# Fitting a minibinder to SUS1, swap by swap

The surface this binder covers is built mostly from helices, with hydrophobic patches bordered by charged and polar side chains. It belongs to the transcription and mRNA export factor SUS1 from Microbotryum. Our 86-residue minibinder has three helices and makes most of its contacts through the third.

Target sequence: MSTLPTPSHPTPTEAQQLESALRDRLINSGENDRLLILLKQRLDKTGWQDQVRGIAREQARSDNVKLLSLVDQVEPTAFGLIPAEVTQEMEKLMAEFVKKNVE

Starting binder: KKKKKKKKKKKKKKKIKELEEILDKAFLKKAPFDWDEVLAEIAKAGGADSEDFVTIAVIFLELRIFFLFQLRVIRRLLEEKEEERR

In silico complex, binder last:
């Protein structure tokens, strides 16, 4: 526990270092795999995958479809289709992991 | 005719599993996280059909959602710590 003074001007360096360290810990601990599987299950339960697949099929009807263009076109709608309950649950579980490893 | 349909389903299942492995490797590689590079590797592995591209797009979007949730959680916690310090 330490009380460090705040810098004279805002710097993103502390945030970037913490992001990298937490991501490394998620990957090394195996929690990344567990949480990803959970996200896939929650999205599947709501029908998100089927909805996104349908949208992607409409965008892929042209014979010129390219993967990067398809992802770019589908992404905004796909993010908007995520149920708030899934977002809240995933962020809660991730926050629990972060608190455990920061303390 | 049944053999032909079963063989096509088995081939598609193998292709999806291979794509997930490539996505896991790219996602687990360290920063910086280059989404253009990840998409290029997926395209190389997926090859060709529009239905394959649809499948790849869904898998990639799941991974991207997961990453963005991580970033939002980290940023939120950093903001809470700064507010508590003040």
């Amino acid at each position: 526990m330490s009380t460090l003074p705040t810098p004279s001007h805002p710097t993103p360096t502390e945030a970037q270092q913490l992001e990298s360290a937490l991501r490394d810990r998620l990957i090394n601990s195996g929690e990344n795999d567990r949480l990803l599987i959970l996200l896939k299950q929650r999205l599947d339960k709501t029908g998100w995958q089927d909805q996104v697949r349908g949208i992607a099929r409409e965008q892929a009807r042209s014979d010129n479809v390219k993967l990067l263009s398809l992802v770019d076109q589908v992404e905004p709608t796909a993010f908007g289709l995520i149920p708030a309950e899934v977002t809240q649950e995933m962020e809660k579980l991730m926050a629990e992991f972060v608190k455990k490893n920061v303390e | 005719k049944k053999k032909k349909k079963k063989k096509k389903k088995k081939k598609k299942k193998k292709k999806i599993k291979e794509l997930e492995e490539i996505l896991d490797k790219a996602f687990l590689k360290k920063a910086p996280f280059d989404w253009d590079e990840v998409l290029a590797e997926i395209a190389k592995a997926g090859g060709a059909d529009s239905e394959d591209f649809v499948t790849i797009a869904v898998i990639f979007l799941e991974l991207r959602i997961f990453f963005l949730f991580q970033l939002r959680v980290i940023r939120r916690l950093l903001e809470e710590k700064e507010e508590e310090r003040r």

All structures and binding effects here are computed estimates that only experiments could confirm. Each variant is built on, and compared with, the best design so far: the current lead.

## F66->N and L77->K

For binding to the target, F66->N with L77->K is predicted to be beneficial. The binder's F66 lay against target N32, L35, L36, L39 and M94. The smaller asparagine keeps L36 and hydrogen-bonds to N32, which may suit this partly polar spot. Binder K77 touches target V98 just as the leucine did. Neither swap can take sole credit, and both enter the current lead.

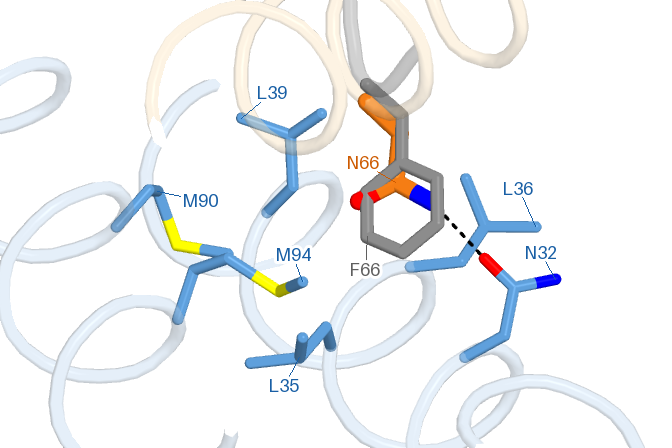
F66->N near target N32, L36 and M94, with the old side chain gray, the new one orange and target residues blue. These views use one predicted model apiece and draw its polar contacts as dashes; a bond that most other predictions lack is treated as absent in the text.

## K30->E and F69->W

This variant's predicted binding parallels the current lead's. Binder position 30 gives up its salt bridge to target D24, while tryptophan at 69 adds target L39 and M94 to the phenylalanine's contacts with I82, T87 and M90. The effects may cancel, or both may be small. Neither swap is kept.

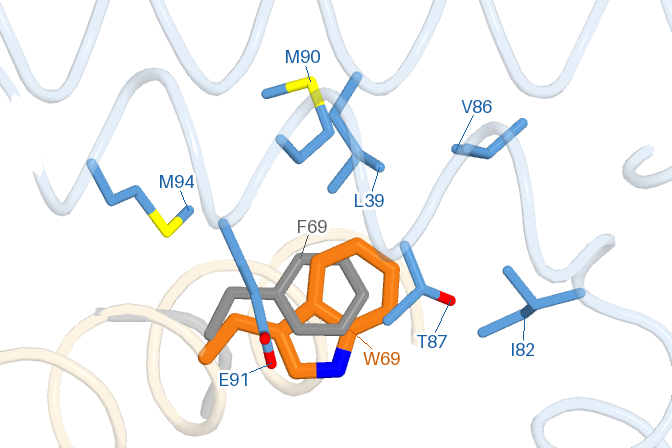
F69->W among target L39, I82, T87, M90 and M94.

## G46->P and R85->N

G46->P with R85->N probably makes a worse binder, and the model's verdict leaves the lead unchanged. Neither position has a steady target contact before or after. Elsewhere, binder W35 loses target L67, L68 and V71, while binder L39 picks up the latter two. A rigid proline replacing a loop glycine could shift the second helix, though that is an inference.

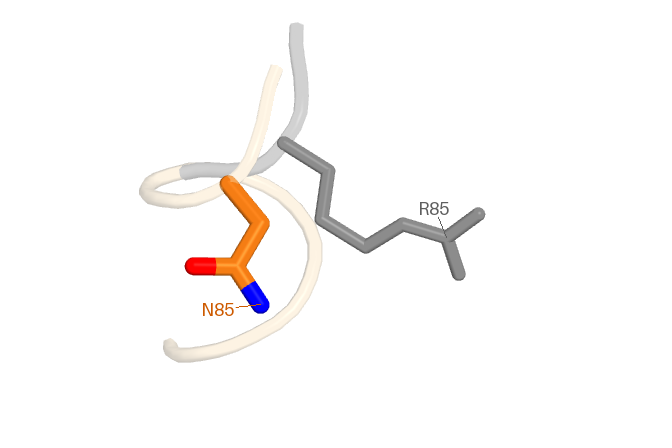
R85->N, with no target residue close enough to draw.

## K30->L and R72->E

Together, K30->L and R72->E render the binder less potent in the prediction, so both are dropped. Leucine at 30 trades the salt bridge with target D24 for contact with target R23. At 72, a salt bridge to target E91 becomes two negative charges side by side. That repulsion is the likelier culprit, since the previous swap at 30 also broke the D24 bridge without a net penalty.

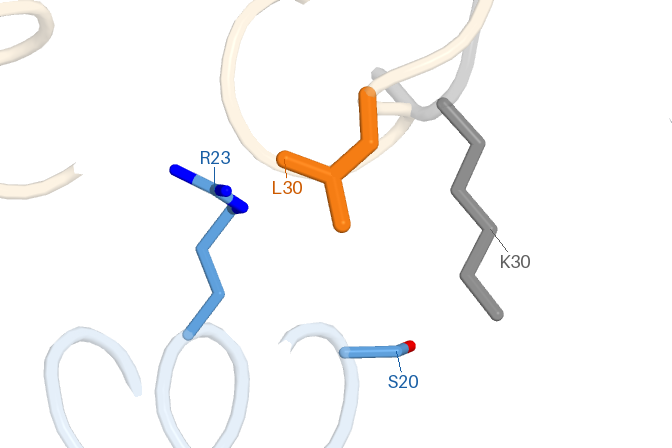
K30->L near target S20 and R23, with the old binder laid onto the new pose.

## F27->Q and L39->R

For computed binding, F27->Q with L39->R is harmful. Binder F27 only grazed target R23, and binder L39 rested on target L67; neither replacement finds a steady partner. Putting polar groups at two hydrophobic positions may also loosen the binder's own core. The lead stays.

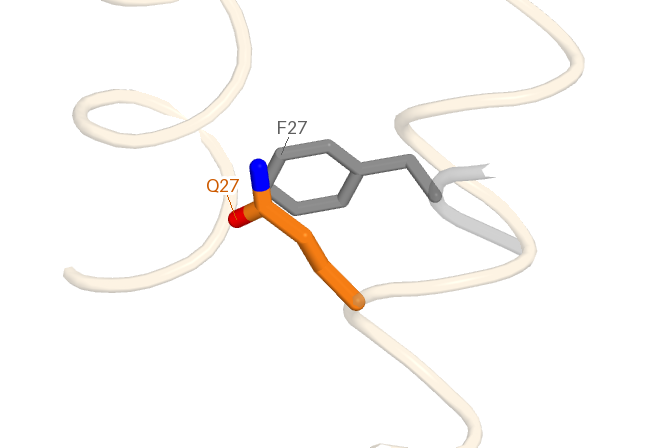
F27->Q, with the old binder laid onto the new pose and no target residue close enough to draw.

## Q70->T

The Q70->T variant underperforms the current lead in predicted binding and is set aside. The binder's glutamine hydrogen-bonds to target R23 and N32 and leans on L26 and M94. Threonine retains only L26, apparently too short to reach the polar partners.

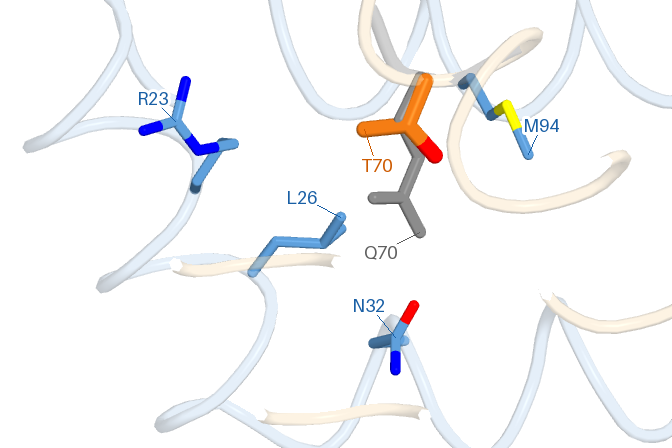
Q70->T beside target R23, L26, N32 and M94.

## L28->S and L39->I

L28->S with L39->I is probably a neutral change for modelled binding. Serine loses the leucine's contact with target I27, and isoleucine only brushes target L67. These contacts seem dispensable, but the lead keeps both leucines.

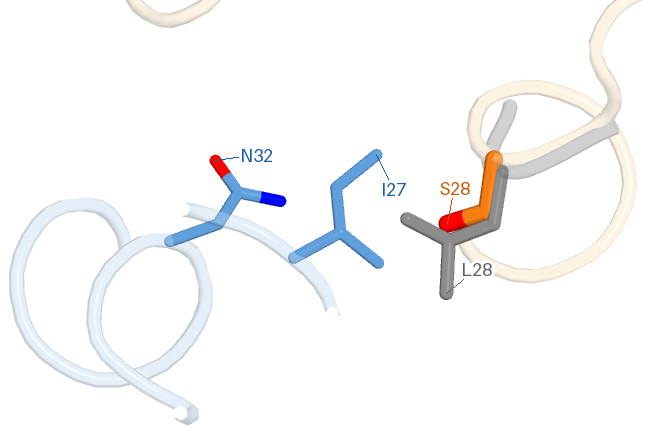
L28->S near target I27 and N32.

## R64->G

R64->G renders the binder neither more nor less potent in the prediction, and is not adopted. Glycine removes both the packing and the salt bridge with target E75. Exposed salt bridges often contribute little because water competes for both charges, which may be the case here.

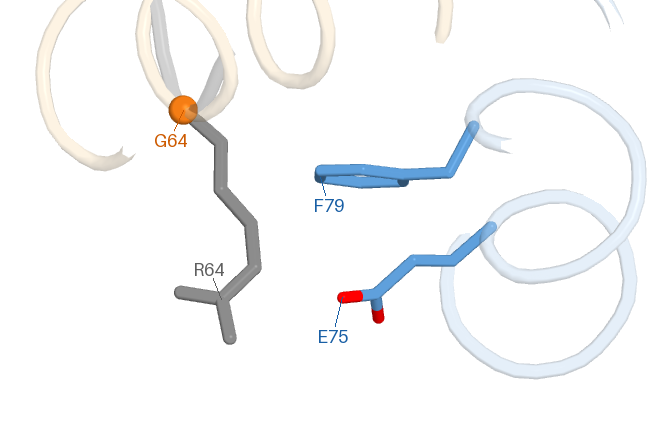
R64->G beside target E75 and F79.

## S50->K and F60->Y

For binding to the target, S50->K with F60->Y is computed to be beneficial. The serine hardly reached target A60. Lysine extends to a target loop, forming a salt bridge with D63 and hydrogen bonds to the backbone of R61 and S62. Tyrosine sits on target V71, as phenylalanine did. The lysine offers the clearer explanation, though it is not tested alone. Both swaps join the lead.

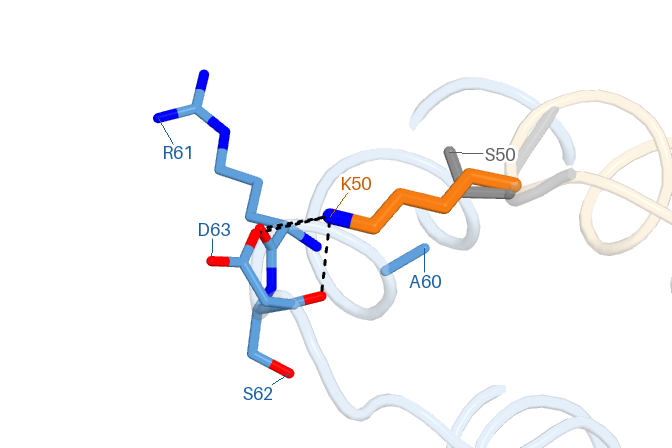
S50->K beside target A60, R61, S62 and D63.

## K50->E and N66->D

This variant's predicted binding falls below the current lead's, and it is discarded. Glutamate at 50 loses the bonds to the target loop and touches only A60. Aspartate at 66 stays on target L36 but loses L39 and the hydrogen bond to N32. Either could hurt: one puts an acid near an acidic loop, the other a charge against a leucine.

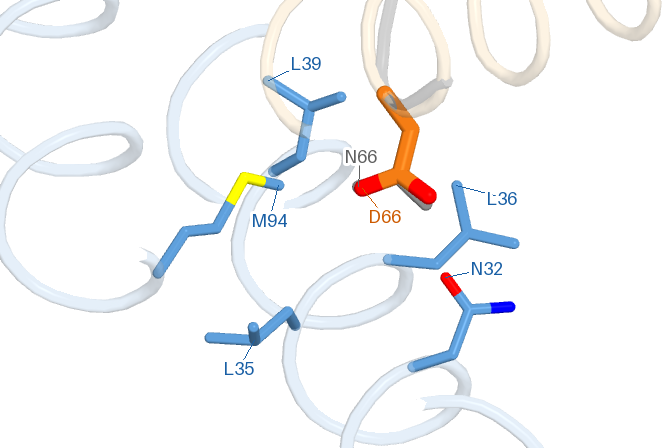
N66->D among target N32, L35, L36, L39 and M94.

## L63->A and N66->F

L63->A with N66->F is probably a far worse binder, going by the model. Alanine nearly loses the leucine's hold on target L36. The restored phenylalanine spreads across target N32, L35, L36, L39, M90 and M94, but cannot form asparagine's hydrogen bond. A gap at 63, crowding at 66 or both could be responsible. The lead is unchanged.

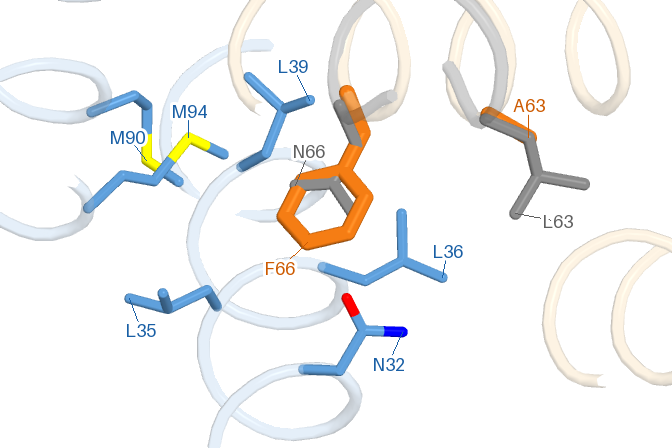
N66->F and L63->A near target N32, L36, L39 and M94.

## V54->I and F67->W

V54->I and F67->W leave predicted potency about where it was. Isoleucine meets the same target R53, A56 and R57 as valine, and tryptophan still lies on target R23. The extra bulk finds no new partners, and neither swap is carried forward.

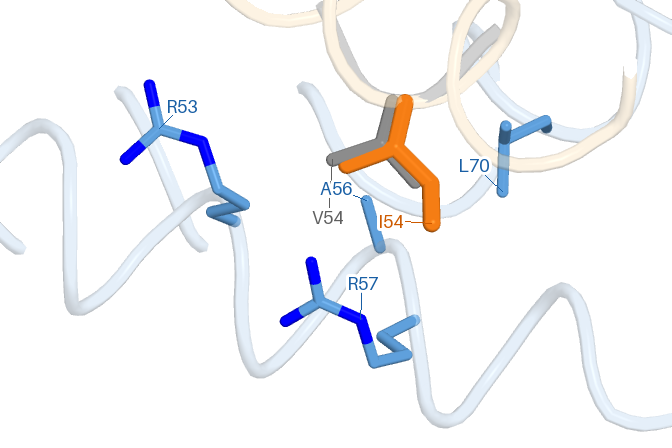
V54->I against target R53, A56, R57 and L70.

## E20->D and R85->E

For modelled binding, E20->D with R85->E is inconsequential. The shorter acid preserves the salt bridge to target K40, and position 85 loses only a glancing contact with target E14. The lead stands.

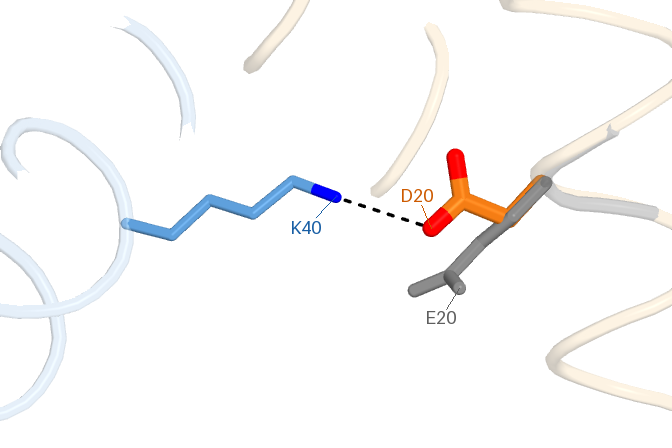
E20->D beside target K40.

## F69->I

The F69->I variant outperforms the current lead in predicted binding and replaces it. Isoleucine keeps target T87, M90 and E91 but releases M94, which binder I74 now touches. A compact side chain may fit more comfortably. Still, the earlier variant with tryptophan here held level, so this is no simple size rule.

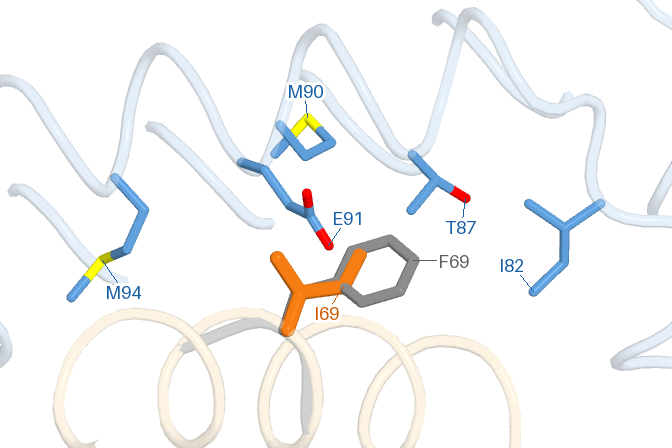
F69->I among target I82, T87, M90, E91 and M94.

## I59->Q

I59->Q is predicted to make a much worse binder and is rejected. Neither side chain steadily touches the target, yet binder F27, K30 and L61 lose contacts with target R23, D24 and W48, respectively. The isoleucine plausibly supports the binder's own fold, a job polar glutamine would do poorly.

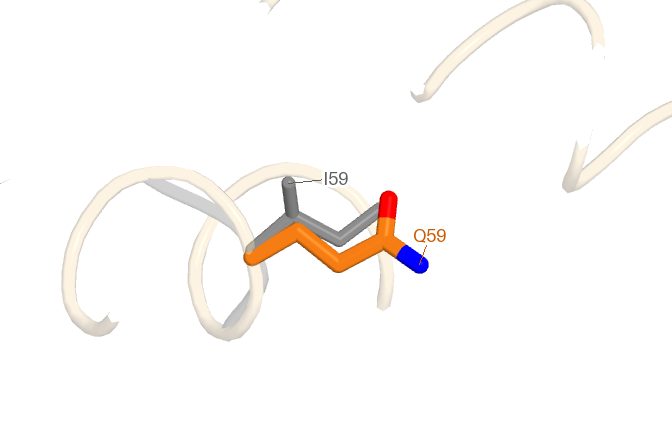
I59->Q, with no target residue close enough to draw.

## D24->N

D24->N renders the binder less potent in the computation, so it is not kept. Both side chains just skim target L36, and binder F27 loses its backbone hydrogen bond to target R23. The local contacts do not explain the drop.

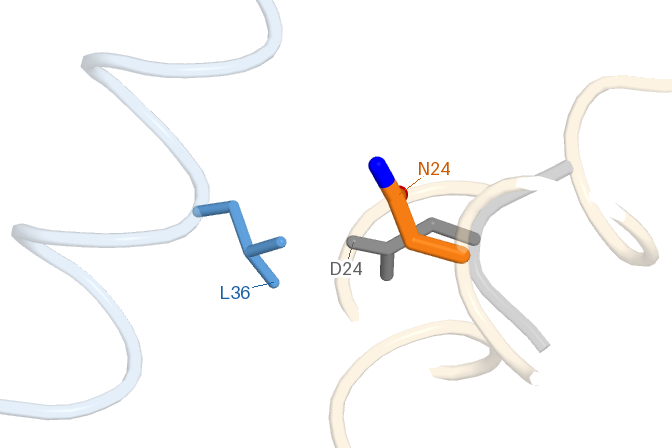
D24->N near target L36.

## What SUS1 wants from a binder

The best design carries S50->K, F60->Y, F66->N, F69->I and L77->K. It is predicted to bind far better than the start, with a confidently modelled interface.

Final binder: KKKKKKKKKKKKKKKIKELEEILDKAFLKKAPFDWDEVLAEIAKAGGADKEDFVTIAVIYLELRINFLIQLRVIRRKLEEKEEERR

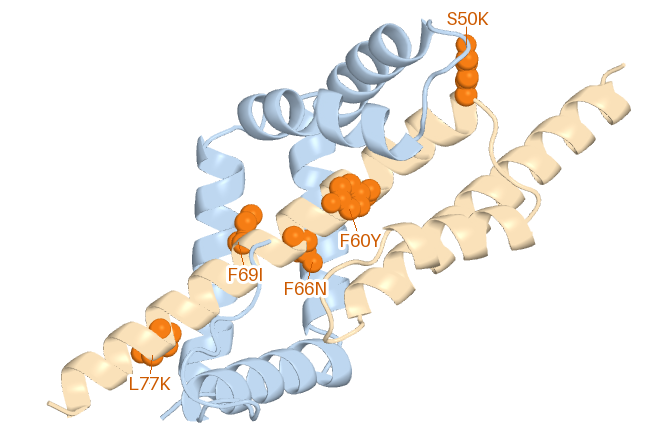
The final complex, with the target pale blue, the binder pale orange and side chains that differ from the start as orange spheres.

The predictions favor a third helix that mixes hydrophobic packing with well-placed polar groups. Binder F53, V54, L61, L63, I65, V73 and I74 supply much of the packing, though most are never varied. At 69, facing target T87, M90 and E91, isoleucine is preferred to phenylalanine.

Among polar residues, the clearest case is glutamine at 70, long enough to reach target N32. Paired swaps also point to neutral asparagine at 66 for the same partner, lysine at 50 for the target's D63 loop, and arginine at 72 for target E91.

The models argue against acids at binder positions 50, 66 and 72, and, also from paired swaps, against proline at 46 or trimming L63. Extra bulk at 54 and 67 brings no predicted gain. Binder D24 and especially I59 are best left in place, even though they make little or no contact with the target.